# Substitutions in a minibinder against a mycobacterial DUF4352 protein

The target was a DUF4352 domain-containing protein from the Mycobacterium simiae complex.

Target sequence: MVVLGFIGIAVLVDIGEHHSDATFTPRPNPTSDAGSTNQAVSDGTLTFTVTGVEEENSLGVSKPRGRFVIVDVTVKNTSKQEHTFQVNDQMLIGSNGAKYRADWLAATSINNENTLLLTLGPGFSAKYRLPFDLPSDIGPAKIELHDSALSGGATVKLS

Starting binder: MRYYEDLFDRMIYEMRRYIREYARTGDEEYFDRVIELMRRFWDELGDYLDSPGFSERNYDYYNRKMQDLLREFVRVLREVARRRRRR

Backbone model:
């Protein structure tokens, strides 16, 4: 019971602290970078396909400040080297233009066995569910998927 | 510069200590402390990414350490829950 507010607050605070950094992706103008659901997009090393978006009021031990928006993604390593996909590198862009980091604790409740660090050999793929704690009045606009914290990301429109 | 390295080292040490105390006692105070420290760690790691002293090698090292701690914590959560159900 004591967990709930802290996880949601941490995610929002982190985005808030980097909210001046929301200008990192100034106004969405990445039509060349933006993809659609069920369309493969690449961030260089990994290729992502968003296959669904769901909403939940709670996930296991995690209770959101708003609600959980869950983005279903297939992650494929389309490079020639082993590569690791990390939940904490993934960002949701809300209808307000703000970025929301994936909720790592919620992710442990809805994915197999601590898959916060998903290592894939060349050509291998896996499905993953990315939860985001969004305020009730903010819709999911886009998801920015990263093969590393240092990458530019691949953006997919959700709405 | 060693500011972030010293900070991360201290936070990882404290998180591991609280995880182990939670595993031994089931005391929810230790659970709360782990959650607070993990939240702060991700915040500090984000600040580190934007710092002039940023090193990709250091980032990879500490990010990997944190992921290992989280795996351990989830195992402990399951263990404590299982022990409570055997009553």

Every structure, and every gain, loss or tie in binding, was computed rather than measured.

1. The predicted effect of E28→A/F31→I on binding was negative. Neither residue, both in the binder's second helix, had made steady contact with the target. The mutant could not be docked with confidence, so contacts offered no explanation. The starting binder remained the reference.

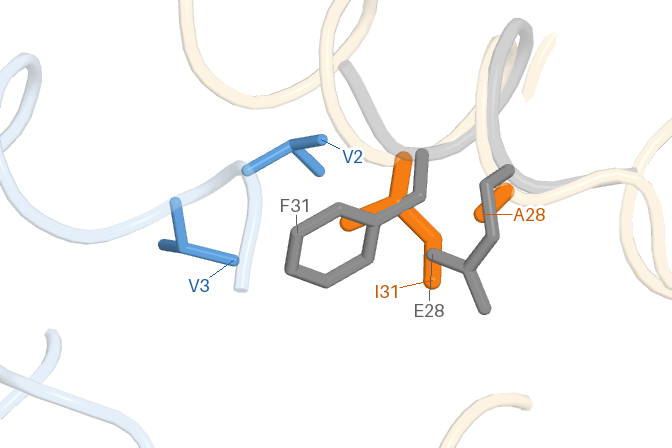
E28→A/F31→I on the earlier pose near target V2 and V3, with old side chains gray, new ones orange and target residues blue, as in all close-ups. Here and below, any dashes link polar atoms that lie close in one sampled model; only those that persist from model to model count as bonds in the text.

2. Against the reference, D32→E/V74→G tied on predicted affinity. Position 32 stayed free of the target, while glycine in the third helix gave up valine's contact with target T108. The binder adopted a different pose, so the tie said little about that lost contact. The reference was kept.

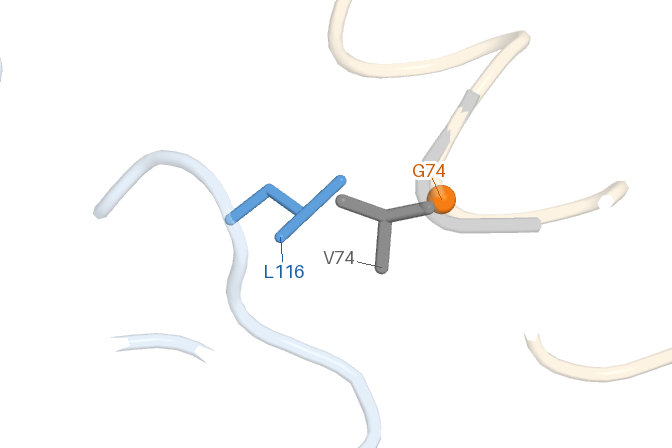
V74→G near target L116, with the old binder laid onto the new pose.

3. D32→F/E56→D was predicted to weaken binding and was dropped. Binder D32 had no steady partner, whereas E56, in the third helix, had rested against target L150. The shorter aspartate may have fallen short of that leucine, but with no reliable pose for the mutant, the cause remained uncertain.

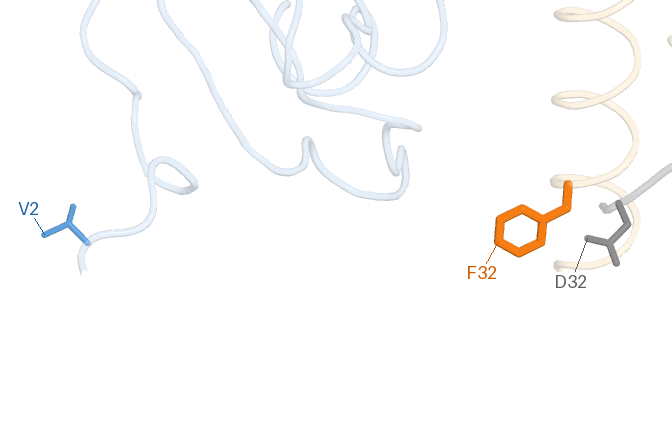
D32→F near target V2.

4. Introduced into the third helix, L70→Q/V74→L gave a greatly improved predicted affinity. Glutamine kept leucine's contacts with target W104 and L116, and the larger side chain at 74 met W104 instead of T108. As the pose shifted, binder W42 exchanged W104 for target R101, and binder D43 formed a salt bridge with that arginine. The binder's Q67 lost target L116, and its R78 lost a salt bridge to target E113. Better packing around the tryptophan plausibly helped, though neither substitution could be credited alone. This mutant became the reference.

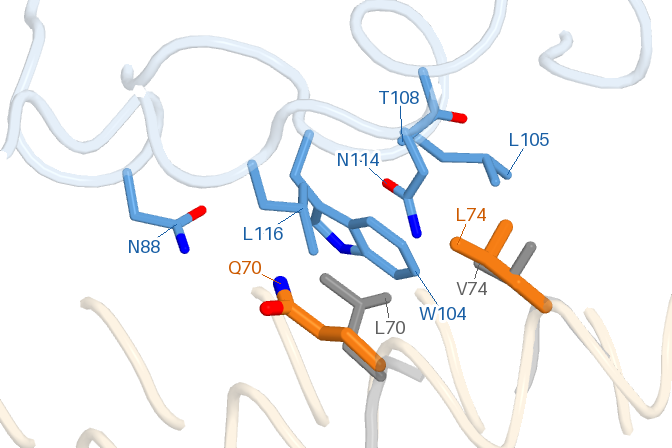
L70→Q/V74→L among target N88, W104, T108 and L116, with the old binder laid onto the new pose.

5. With E36→D/R71→K, binding was expected to stay level with the reference. Shortening the acid in the second helix removed a salt bridge to target R65, and lysine lost arginine's faint contact with target L117. Neither interaction appeared essential, and the reference stood.

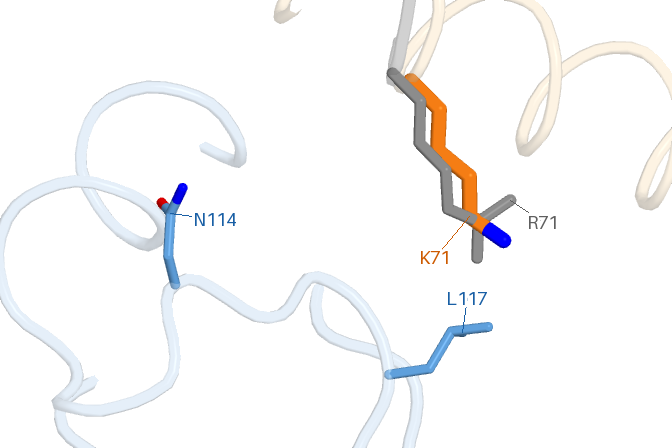
R71→K near target N114 and L117.

6. L49→Y/R71→P looked like a step down in the model and was discarded. In the second helix, leucine had covered target A149 and L150, but tyrosine reached only L150. Proline grazed target L116 instead of L117 and, lacking a backbone NH, may have distorted the third helix. Binder Y59 moved from target A149 to L150, while binder D43 and N63 lost their polar links to target R101 and Q86.

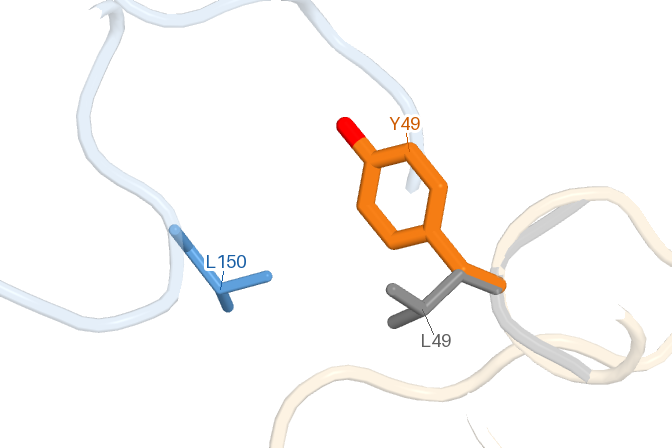
L49→Y beside target L150, with the old binder laid onto the new pose.

7. The computed effect of D43→L/F54→Y was strongly negative. Leucine could not replace the salt bridge to target R101 and only brushed target G5 and I15. In the loop before the third helix, tyrosine barely reached target L150, where phenylalanine had packed. Binder N63 and Q67 also lost target Q86 and L117, respectively. These scattered losses seemingly outweighed new contacts from binder Y59 and L74, and the mutant was set aside.

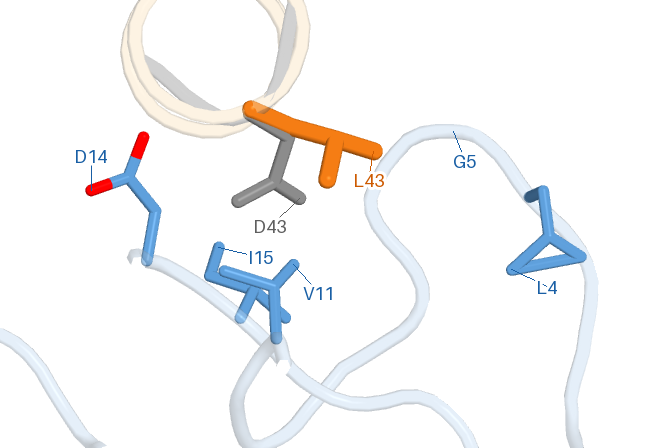
D43→L near target G5 and I15, with the old binder laid onto the new pose.

8. Against the reference, M38→F/D60→W won on predicted affinity. Phenylalanine, in the second helix, preserved methionine's contact with target W104. In the third helix, aspartate had lacked a steady partner, whereas tryptophan lay against L150 in a target loop. Binder I35 also gained target L105, although binder Q67 lost a hydrogen bond to target Q86. Broad aromatic faces probably suited both nonpolar patches. The pair was carried forward as the new reference.

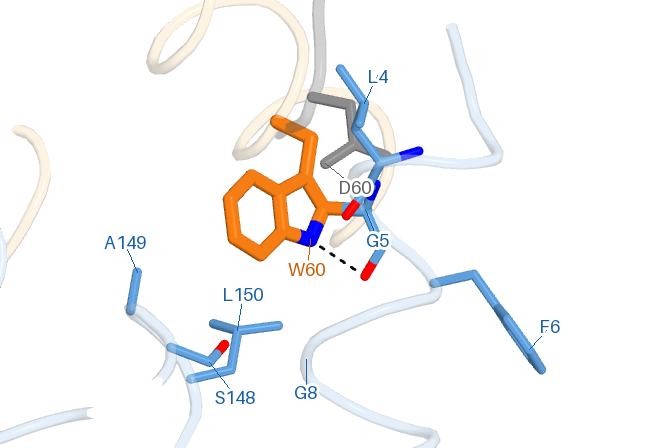
D60→W beside target S148, A149 and L150.

9. Q70→L/R71→I was predicted to weaken binding severely and was rejected. In the current reference, Q70 hydrogen-bonded to target N88 besides touching W104 and L116. Leucine retained only the packing, and isoleucine lost the light contact with target L117. Binder F31 also left target L105, while W42 and D43 lost their polar links to target R101. Together with mutant 4, this suggested that glutamine suited the partly polar site, although position 70 was never changed alone.

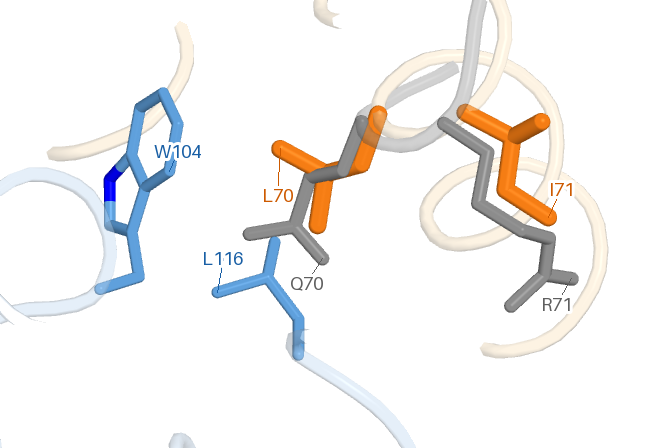
Q70→L/R71→I near target W104 and L116, with the old binder laid onto the new pose.

10. Introduced together, E56→W/W60→Y compromised the predicted affinity. Tryptophan at 56 kept glutamate's contact with target L150 and added F6 and I9, but tyrosine at 60 left L150 and merely skimmed F6. Contacts near the target's N-terminus, even with binder Q67 bonding to target Q86 again, apparently did not compensate for losing W60. The reference was unchanged.

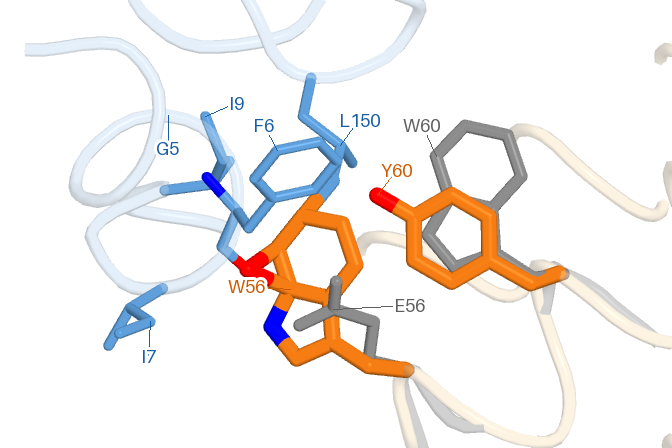
E56→W/W60→Y near target F6, I9 and L150, with the old binder laid onto the new pose.

11. With D32→W/R39→Q in the second helix, binding was expected to fall far below the reference. Binder R39 had sat close to the like-charged target R65, whereas glutamine just touched target R101. Position 32, previously free, now leaned on R65. Neither change looked harmful locally, but the pose shifted and binder W60 lost target L150, which may have contributed. The pair was not kept.

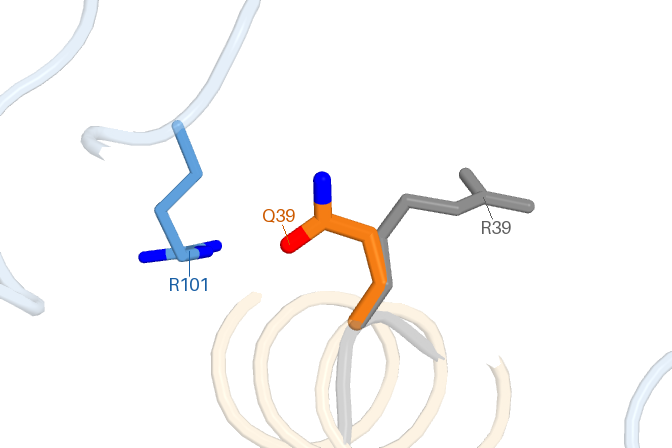
R39→Q near target R101, with the old binder laid onto the new pose.

12. Y59→H/Y61→W, in the third helix, came out as a computed downgrade. Tyrosine 59 had spanned target A149 and L150, but the smaller, more polar histidine met only L150. Position 61 had no steady contact before or after. Binder W60 lost target L150 and D43 lost target R101, though Q67 regained its bond to target Q86. Thinner coverage of the nonpolar loop was a likely cause, and the reference stayed.

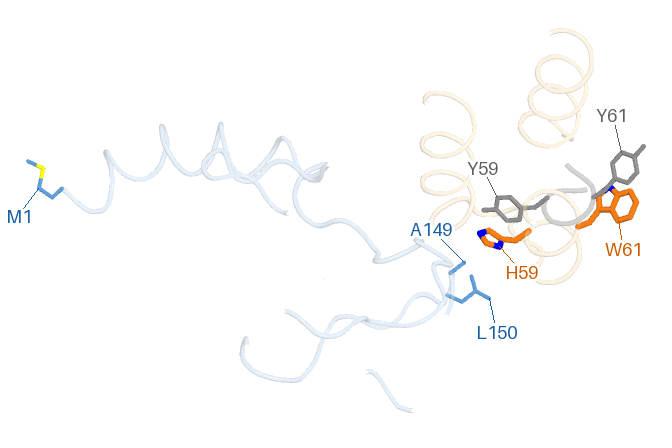
Y59→H/Y61→W with target M1, A149 and L150.

13. The predicted effect of R64→L/L74→A was sharply negative, and the mutant was dropped. Position 64 made no steady contact in either form. Binder L74, however, had nestled among target W104, T108 and L116, and alanine reached none of them. Lost packing seemed the likeliest cause, despite a restored bond from binder Q67 to target Q86. Glycine had been tolerated here in mutant 2, but it had replaced a less engaged valine and the binder had docked differently.

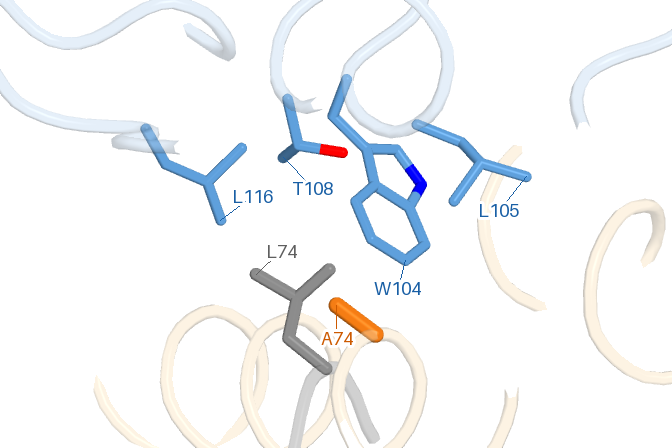
L74→A among target W104, L105, T108 and L116.

14. W42→F/R64→N drew level with the reference on predicted affinity. Phenylalanine preserved tryptophan's packing on target N88 and R101 and the backbone hydrogen bond to R101, and added W104. Position 64 remained unengaged. Binder L49, D50 and F54 gained target A149, R27 and L150, respectively, while binder Q70 lost its hydrogen bond to target N88. Gains and losses may have balanced, and W42 was retained.

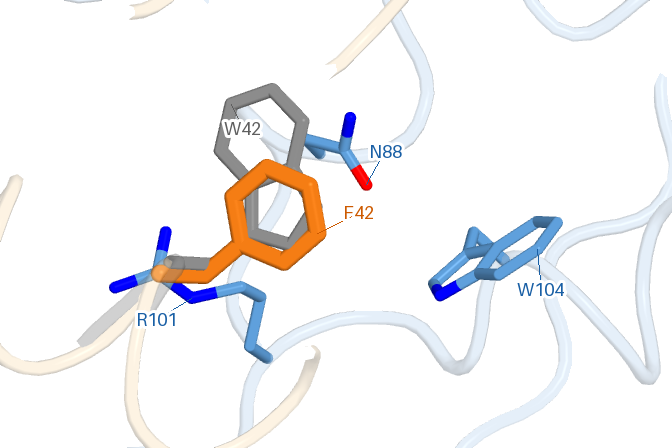
W42→F among target N88, R101 and W104, with the old binder laid onto the new pose.

15. L49→W/F73→M was predicted to leave binding about unchanged. Tryptophan kept leucine's contact with target L150 and extended to R27 and P28, while methionine, like phenylalanine, rested on target W104. Binder D50 and Q67 gained polar links to target R27 and Q86, perhaps offsetting those that binder W42 and D43 lost with target R101. Neither substitution was adopted.

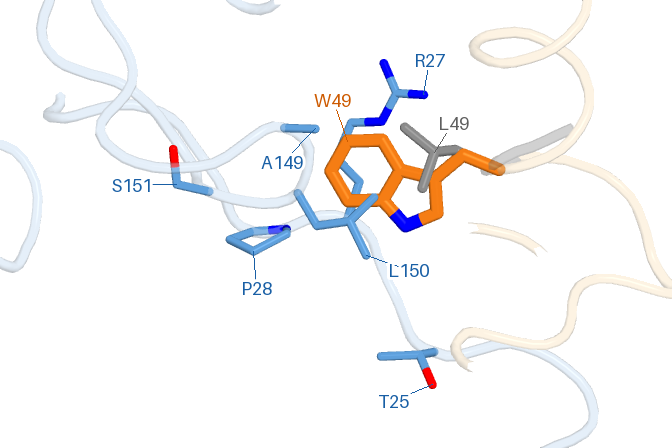
L49→W near target R27, P28 and L150, with the old binder laid onto the new pose.

16. Placed in the binder, R39→W/Y61→V lowered the predicted affinity. Tryptophan removed the positive charge near target R65 and touched target I7, G8, I9, R101 and D103, while position 61 stayed out of contact. However, binder W42 lost its backbone hydrogen bond to target R101, and D43 its salt bridge. The bulky ring may have crowded that region. As in mutant 11, removing the apparent repulsion brought no net benefit, and the reference held.

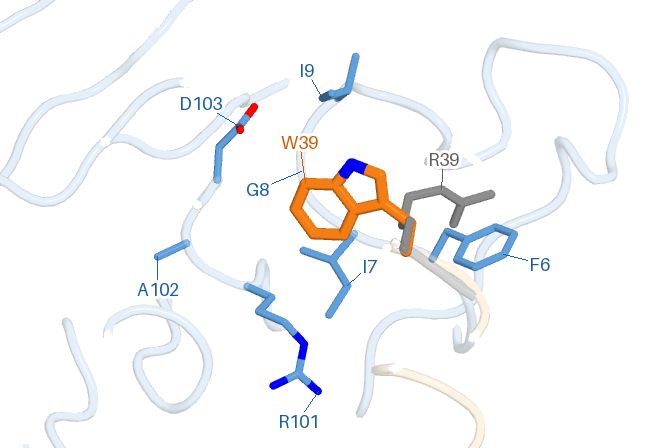
R39→W near target I7, I9, R101 and D103, with the old binder laid onto the new pose.

17. With Q67→V/R71→F, binding was expected to rise above the reference. Glutamine had only grazed target Q86 and L117, and arginine only L117. Now valine packed against L117, and phenylalanine against both L116 and L117. Two nonpolar side chains on the third helix probably matched this leucine pair better, even though binder D43 lost its salt bridge to target R101. Both substitutions were kept.

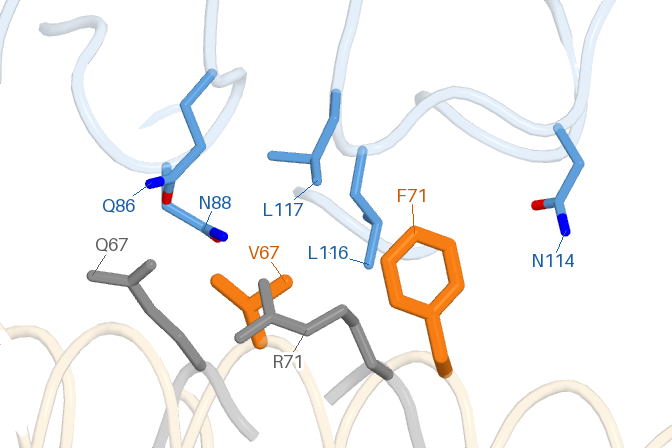
Q67→V/R71→F near target Q86, L116 and L117.

Mutant 17 was the best design overall. It carried M38→F/D60→W/Q67→V/L70→Q/R71→F/V74→L, had a confidently modelled interface, and was predicted to bind far better than the starting binder.

Final binder: MRYYEDLFDRMIYEMRRYIREYARTGDEEYFDRVIELFRRFWDELGDYLDSPGFSERNYWYYNRKMVDLQFEFLRVLREVARRRRRR

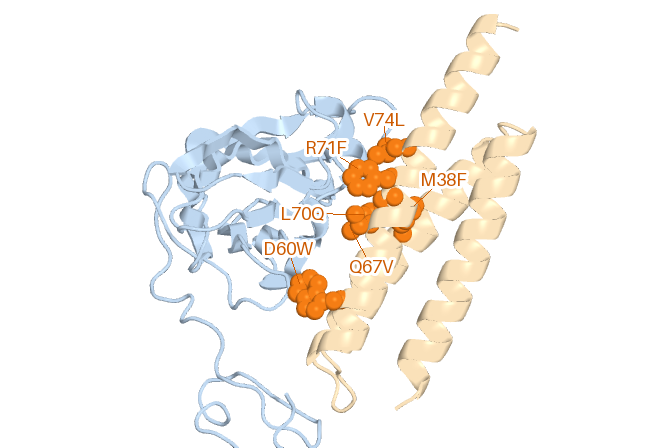
The final complex, with the target pale blue, the binder pale orange and side chains that differ from the start as orange spheres.

The predictions favored covering three nonpolar patches on the target. Around target W104, L105 and T108, they favored substantial hydrophobic side chains, supplied by binder F31, I35, F38, F73 and L74, with methionine tolerated at 73. The target's A149–L150 loop suited aromatic Y59 and W60 on the binder, supported by L49 and E56. The target's L116–L117 pair suited a compact hydrophobic residue at binder position 67 and an aromatic one at 71.

Between these patches, the models favored glutamine at binder position 70, able to pack while hydrogen-bonding to target N88, and retained N63 opposite target Q86. Either tryptophan or phenylalanine served at binder position 42, against target N88 and R101. Salt bridges mattered less consistently, since those from binder E36 and D43 could each be lost without a net predicted penalty.

The predictions argued against shrinking binder L74, placing proline in the third helix, or loosening the contacts of Y59 and W60 with the target loop. Replacing binder R39 or reaching for the target's N-terminal segment was not rewarded. Because every substitution was tested in a pair, these preferences for single positions remained inferences.